User: The target is a glutaredoxin domain-containing protein from Tinduovirus TIN3.

Target sequence: MKITVFTLPDCAPCSQVKADLNTLGLEFEEVPARENRERWESVVARFPSDRKTGLPCTLIEDGDRTNFIVGWYTGYKDAVKRMTNGE

Starting nanobody, numbered sequentially: QVQLVESGGGSVQAGGSLRLSCAASGQTFNIYAMGWFRQAPGKEREGVAALIVSSGRTYYADSVKGRFTVSLDNAKNTVYLQMNSLKPEDTALYYCAAWVNLAPDPSRLILHLYWGQGTQVTVSA

Folding the sequences together gives this model.
């Protein structure tokens, strides 16, 4: 299982994402989107959207299972916990 | 849980046409988008076309624009890929994809990606 978090500098929701992942004891790669534009755009292209995709984003990959979370919200930690438990 | 069943693959000469179909079944009410990827031997899987269910908005890879059309029969939860003016470079295993929104609030996006098993398209010179 591989967790990638795309971030911006001075980003309060990004800090919340990282805090929730740390609380869950999950390892992740932080990828600053501006310094990794090609990689960021490649991921965004895999997830169609009616609107501009905002940051942070969390990509969770486990074999063929792929989950993509846009932003942070109060239920974020519980959603990640279900995904990492194979739900 | 969503299951995807592709059909319509086959062999055709360059300049020909094929139509791929993909029917979704199971818990389909949360499908946010459906679309198609392809993978040629030795290459990474690439996006071909996608359609957002609620808006009908479509997306295409530059290499297929003007030749391929993605469409949806919402009543049947079936996405189609009409492929015209086929080239040998279009030869690949074509995968149906469905993006299911798992968010309890539909204004948020938590997208789970489902794959079909793939259908082979072979375009001969």
């Amino acid at each position: 299982m591989k967790i990638t978090v795309f971030t911006l500098p001075d980003c309060a929701p990004c800090s919340q994402v990282k805090a929730d992942l740390n609380t869950l004891g999950l390892e992740f790669e932080e990828v600053p989107a501006r310094e990794n534009r090609e990689r960021w755009e490649s991921v965004v292209a895999r997830f169609p959207s009616d609107r501009k995709t905002g940051l942070p984003c969390t990509l969770i990959e486990d074999g063929d299972r792929t989950n993509f979370i846009v932003g942070w919200y109060t239920g974020y930690k519980d959603a990640v916990k279900r995904m990492t438990n194979g739900e | 849980q969503v299951q995807l069943v592709e059909s319509g693959g086959g062999s055709v000469q360059a300049g020909g046409s094929l139509r791929l179909s993909c029917a979704a079944s199971g818990q389909t009410f949360n499908i946010y988008a459906m679309g198609w990827f392809r993978q040629a031997p030795g290459k990474e899987r690439e996006g071909v076309a996608a359609l957002i269910v609620s808006s009908g908005r479509t997306y295409y890879a530059d290499s297929v624009k003007g030749r391929f059309t993605v469409s949806l029969d919402n009543a049947k939860n079936t996405v189609y890929l009409q492929m015209n003016s086929l080239k040998p470079e279009d030869t690949a295993l074509y995968y149906c994809a469905a993006w299911v929104n798992l968010a309890p609030d539909p204004s948020r996006l938590i997208l789970h990606l489902y794959w079909g098993q793939g259908t082979q398209v072979t375009v001969s010179a």

Model: All structures and binding effects discussed here are computed predictions, not measurements.

User: In the binder, I52 of CDR2 contacts target P48, S49 and D50, while W99 of CDR3 rests against target F47 and P48 and hydrogen-bonds to R46's backbone. Does I52→D + W99→M favour binding or disfavour it?

Model: It strongly disfavours predicted binding, and no reliable pose emerges. Aspartate might repel target D50, and methionine lacks tryptophan's ring and hydrogen-bond donor, but either mutation could be responsible.

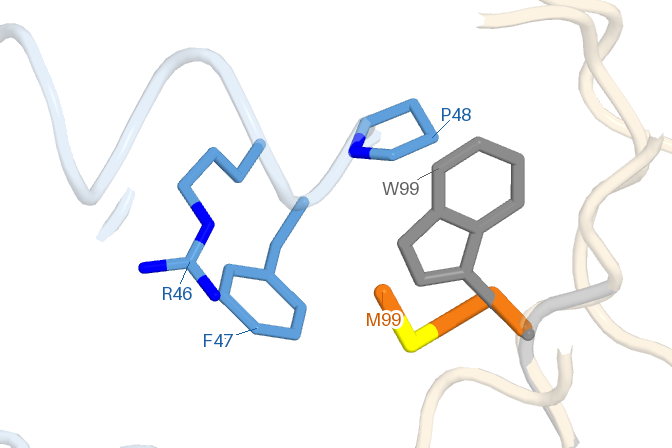
W99→M overlaid on the earlier pose near target R46, F47 and P48, with the old side chain gray, the new orange and target residues blue. These views use one predicted model apiece and draw its polar contacts as dashes; the discussion ignores those that don't recur across predictions.

User: Binder H112, in CDR3, touches and hydrogen-bonds to target N67. What would you anticipate from H112→Y?

Model: A steep predicted decline. The model cannot place the binder confidently, perhaps because the larger, rigid ring fits poorly beside N67.

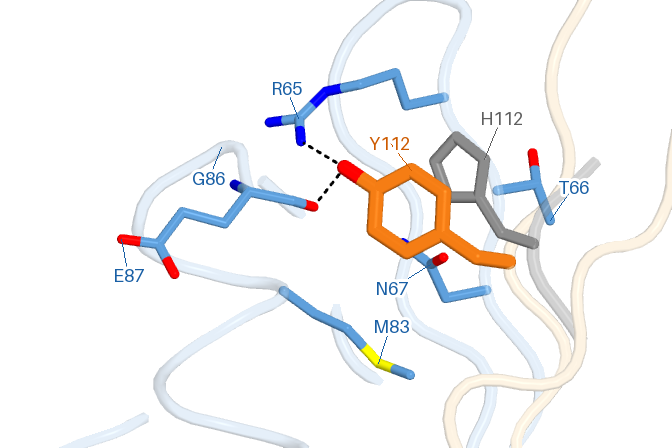
H112→Y near target R65, N67 and M83.

User: In CDR3, L102 grazes target N67 and M83, and I110 lies against target I69, Y73 and M83. Say whether L102→G + I110→V raises binding.

Model: It doesn't; predicted binding falls. V110 keeps the same partners, while G102 makes no lasting contact. Thinner hydrophobic packing or a floppier loop could explain it.

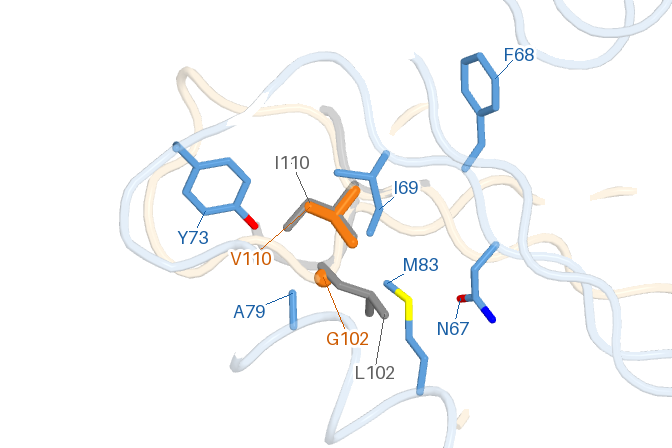
L102→G + I110→V near target N67, I69, Y73 and M83.

User: Binder L111 touches target F47 and pairs backbones with F68; binder L113 touches and pairs with target T66. Does L111→I + L113→N favour binding?

Model: It heavily disfavours it in the prediction. I111 keeps its pairing and adds contact with F68, but N113 only brushes F47 and T66, losing its backbone bond. The CDR3 strand may be fraying, though neither mutation is isolated.

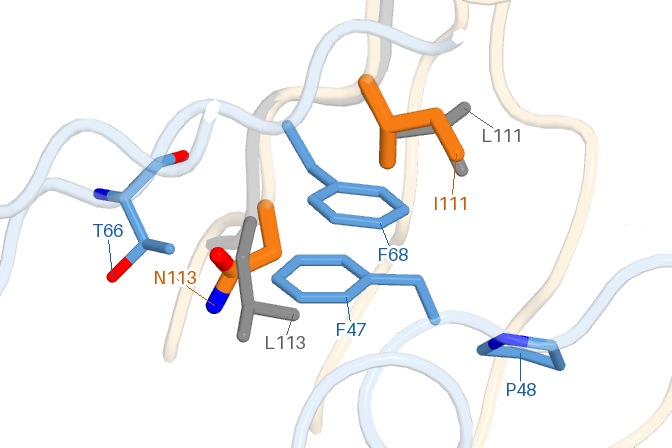
L111→I + L113→N near target F47, T66 and F68.

User: What would you expect from W99→V alone, replacing the ring against target R46, F47 and P48?

Model: A large predicted decline. Valine touches only F47, losing P48 and the bond to R46's backbone. Tryptophan's breadth and ring NH both probably matter.

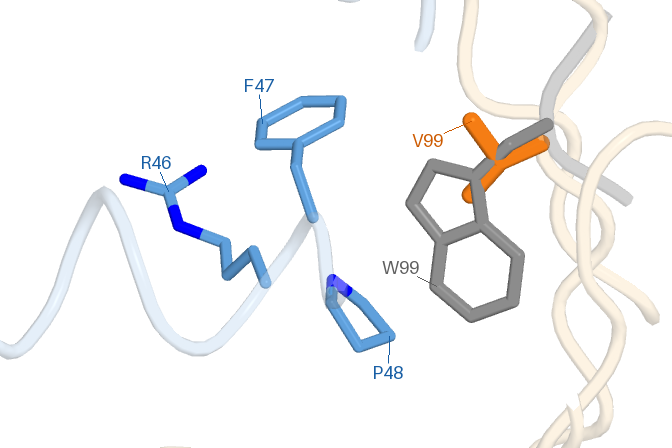
W99→V near target R46, F47 and P48.

User: Binder Y59, in CDR2, leans on target P48 and hydrogen-bonds to S49's backbone. Say whether Y59→F raises binding.

Model: It does, as modelled, and this design becomes the incumbent. F59 still meets P48 but gives up the hydrogen bond. The hydroxyl may not have repaid the cost of shedding its water.

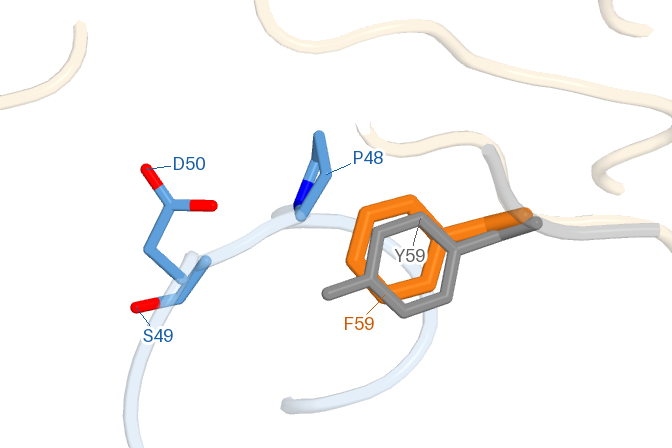
Y59→F near target P48, S49 and D50.

User: Does H112→F, replacing the histidine bonded to target N67, favour binding or disfavour it?

Model: It sharply disfavours predicted binding, leaving no dependable pose. Tyrosine did likewise, suggesting that a six-membered aromatic ring is the problem, with or without a hydroxyl.

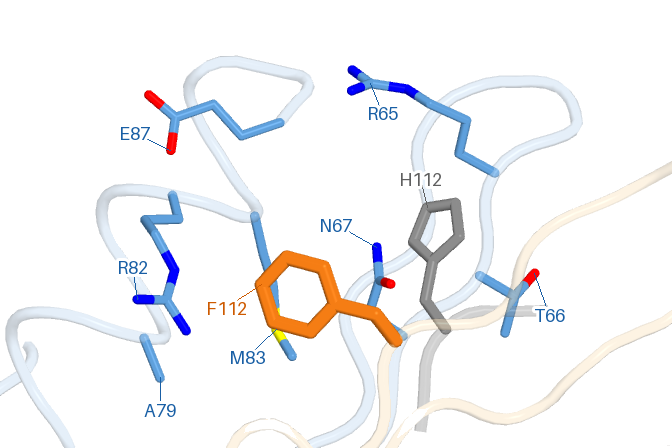
H112→F near target R65, N67 and M83.

User: Binder F59 rests on target P48. What would you anticipate from F59→T?

Model: Essentially no predicted change, so F59 stays. Threonine makes no steady contact, binder A33 replaces A50 against P48, and binder R57 bonds to S49's backbone. That rearrangement may compensate, making the ring dispensable.

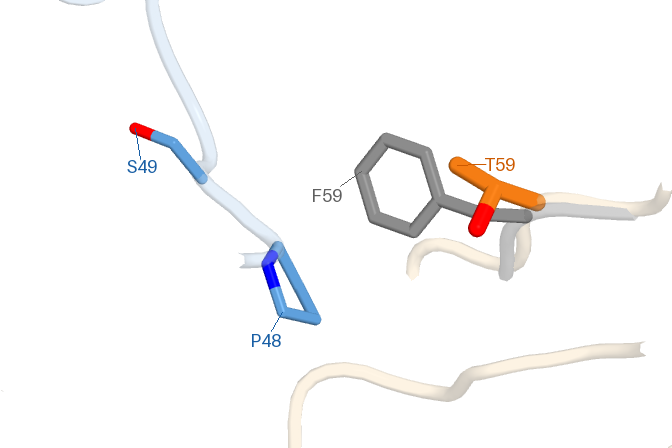
F59→T near target P48 and S49.

User: Y32, in CDR1, touches target S49 and bonds to D50's backbone. L109, in CDR3, touches and pairs backbones with target V70. Say whether Y32→G + L109→V raises binding.

Model: It doesn't; predicted binding drops steeply. V109 retains its V70 contacts, whereas G32 loses hold of the target. That points tentatively to the missing tyrosine.

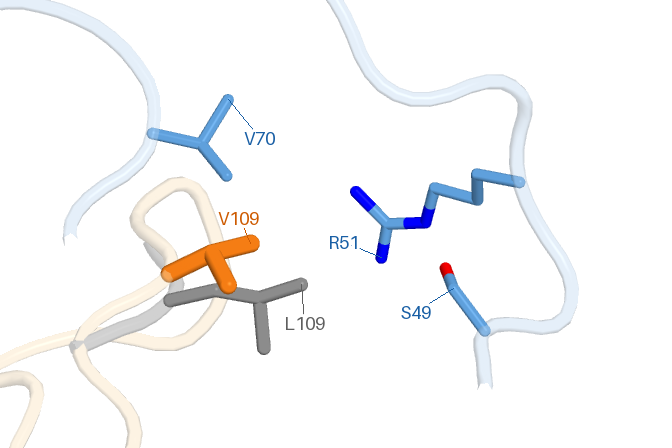
L109→V near target S49, R51 and V70.

User: Does F59→Y + H112→N, changing the binder's contacts with target P48 and N67, favour binding?

Model: It greatly disfavours it, by prediction. Y59 regains its bond to S49, but N112 touches N67 without hydrogen-bonding, and binder L113 loses its packing with T66. Undoing the earlier gain probably contributes, and the lost bond may add to that.

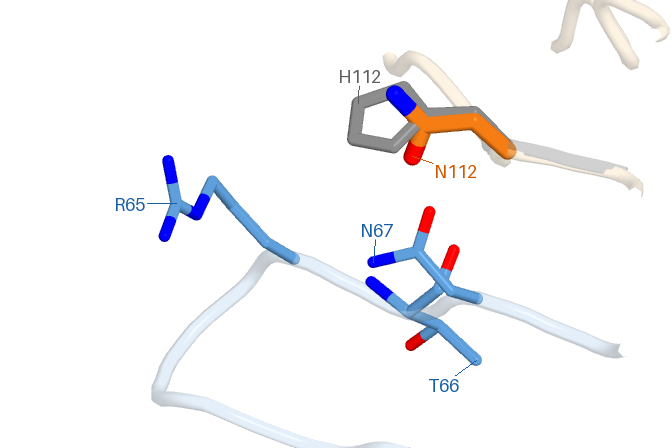
H112→N near target R65, T66 and N67.

User: What would you expect from Y32→Q + L109→F, replacing the tyrosine at target S49 and D50 and the leucine at V70?

Model: A large computed decline. F109 keeps V70 and also reaches S49 and R51, but Q32 finds no stable partner. Losing tyrosine is again a plausible, unisolated cause.

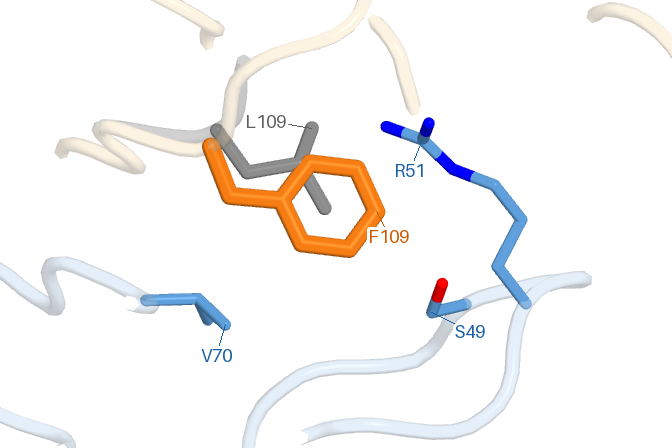
L109→F near target S49, R51 and V70.

User: Binder L111 lies against target F47 and pairs with F68. Say whether L111→N raises binding.

Model: It doesn't; modelled binding is far weaker. N111 keeps the pairing and touches both phenylalanines, while binder Y32's bond shifts from D50 to P48. A polar amide probably suits this oily patch poorly.

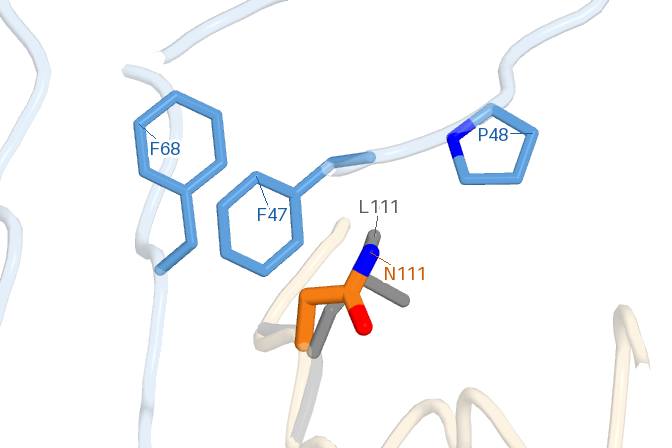
L111→N near target F47, P48 and F68.

User: S54, in CDR2, just brushes target D50, and binder L109 holds V70. Does S54→Y + L109→Y favour binding?

Model: It disfavours predicted binding. Y54 has no persistent contact. Y109 keeps V70, touches S49 and F68, and bonds to the F47 and P48 backbones. These richer contacts don't explain the decline.

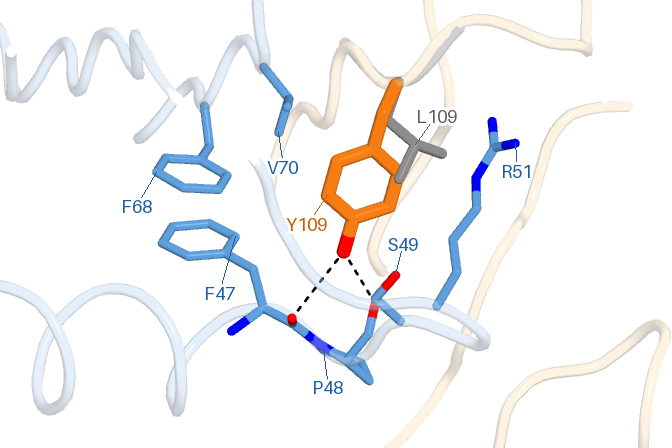
L109→Y near target F47, P48, S49, F68 and V70.

User: Binder I52 sits against target P48, S49 and D50. What would you anticipate from I52→H?

Model: A steep predicted decline. Histidine touches those residues and bonds to their backbones, but binder S55 loses its bond to D50. The site may prefer a compact nonpolar group to a buried polar ring.

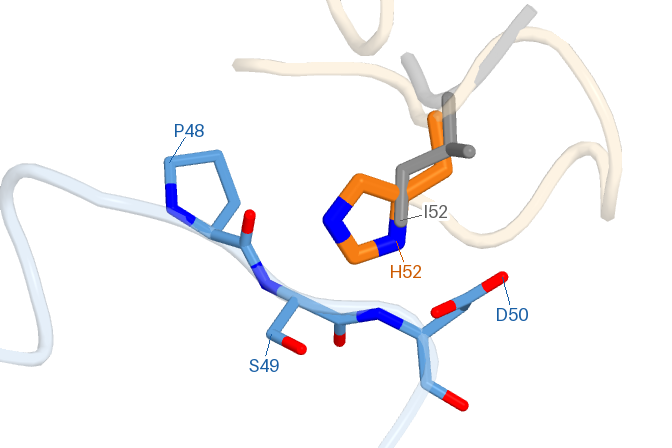
I52→H near target P48, S49 and D50.

User: R57, in CDR2, bonds to target D50's backbone, and S107, in CDR3, bonds through its own backbone to target R51. Say whether R57→M + S107→T raises binding.

Model: It doesn't; computed binding falls. T107 keeps its bond, while M57 merely touches D50. Removing positive charge near that aspartate may hurt, although threonine could share the blame.

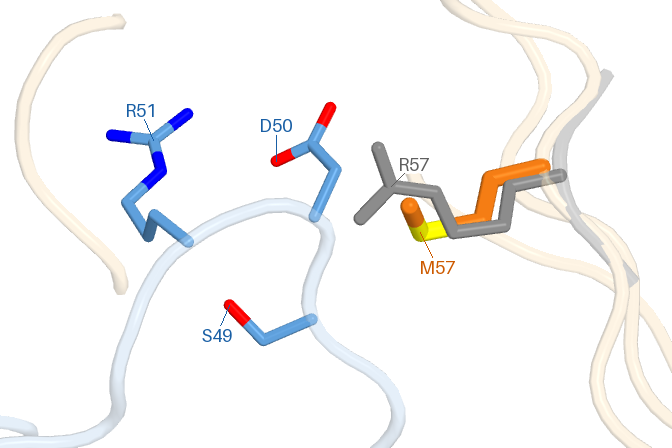
R57→M near target S49, D50 and R51.

User: Binder I52 covers target P48 to D50, and binder L109 holds V70. Does I52→V + L109→R favour binding?

Model: It favours predicted binding, and both mutations enter the incumbent. V52 keeps isoleucine's partners. R109 retains V70 and hydrogen-bonds to S49, T53 and K52's backbone, while binder Y32 now bonds to the S49 and D50 side chains. This network may outweigh repulsion from nearby target R51, but the credit cannot be divided.

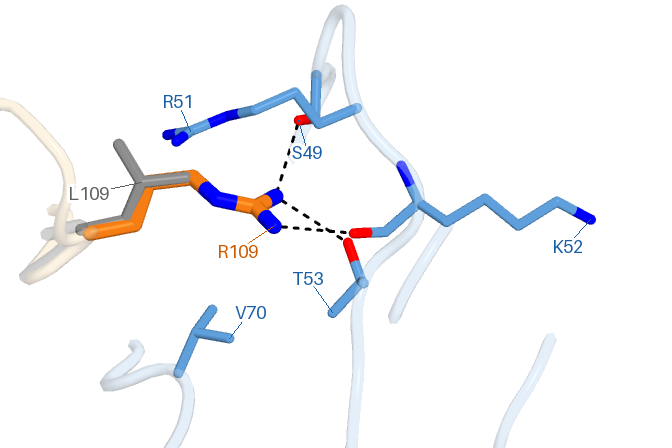
L109→R near target S49, R51, K52, T53 and V70.

User: What would you expect from L111→W, replacing the leucine at target F47 and F68?

Model: A predicted decline. W111 touches both rings, keeps the pairing and adds a backbone bond to N67. However, binder Y32 loses its bonds to S49 and D50, and binder V52 leaves P48. The extra bulk may shift the binder off that loop.

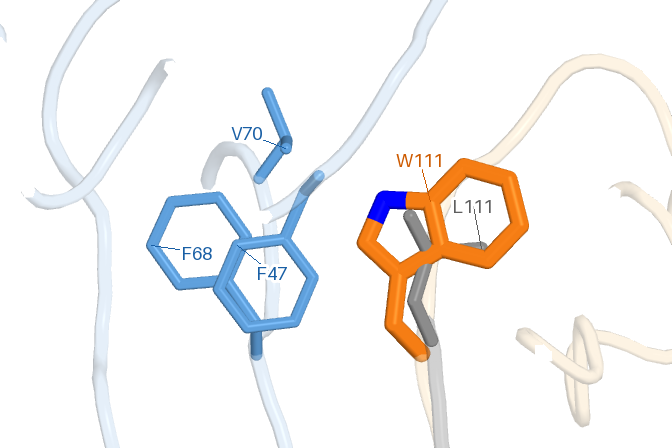
L111→W near target F47, F68 and V70.

User: In CDR3, R108 rests against target Y73, and H112 bonds to target N67. Say whether R108→Q + H112→R raises binding.

Model: It does in the prediction, giving a new incumbent. Q108 still touches Y73. R112 keeps the N67 bond, reaches E87's backbone and lies against R65 despite their like charges. Arginine's flexible reach may help, as may dropping a positive charge at 108; neither is isolated.

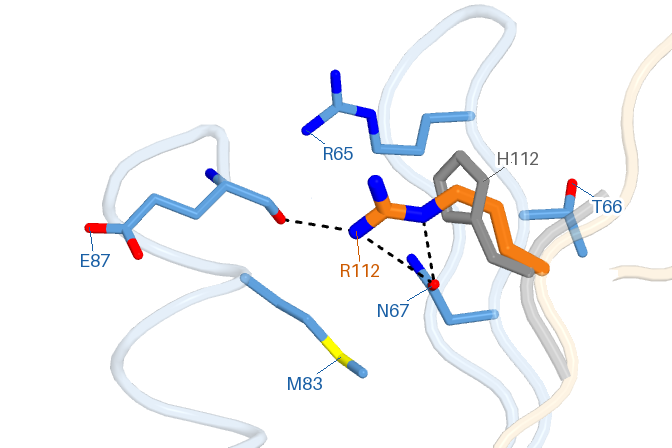
H112→R near target R65, N67 and E87.

User: Which design is best overall, and what does this target want?

Model: The best carries I52→V + Y59→F + R108→Q + L109→R + H112→R. Its predicted binding is far better than the start's, with a confidently modelled interface.

Final sequence: QVQLVESGGGSVQAGGSLRLSCAASGQTFNIYAMGWFRQAPGKEREGVAALVVSSGRTFYADSVKGRFTVSLDNAKNTVYLQMNSLKPEDTALYYCAAWVNLAPDPSQRILRLYWGQGTQVTVSA

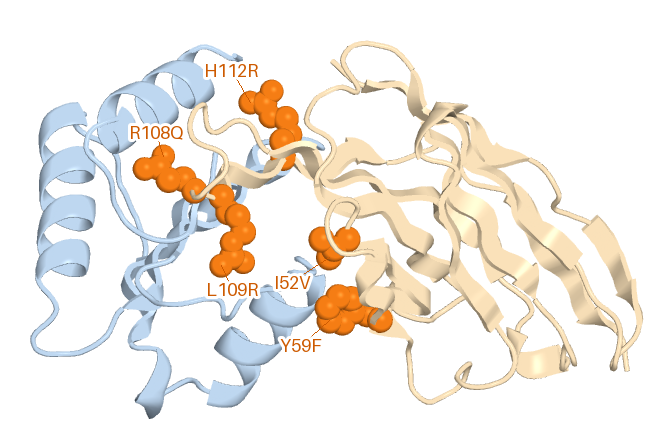
The final complex, with the target pale blue, the binder pale orange and side chains that differ from the start as orange spheres.

The predictions favour a CDR3 whose backbone at 109, 111 and 113 pairs with target V70, F68 and T66. They favour leucine at 111 against F47 and tryptophan at 99 against F47 and P48, with isoleucine retained at 110 against I69 and Y73.

Around target P48 to D50, they favour a compact aliphatic residue at binder 52 and, less certainly, Y32 and R57. Phenylalanine or threonine serves at 59. Arginines at 109 and 112 appear to suit the polar surroundings, though each arrives with another mutation.

The predictions argue against phenylalanine or tyrosine at 112, histidine at 52, valine at 99, and polar or oversized residues at 111. Extra contacts alone do not reliably improve predicted binding.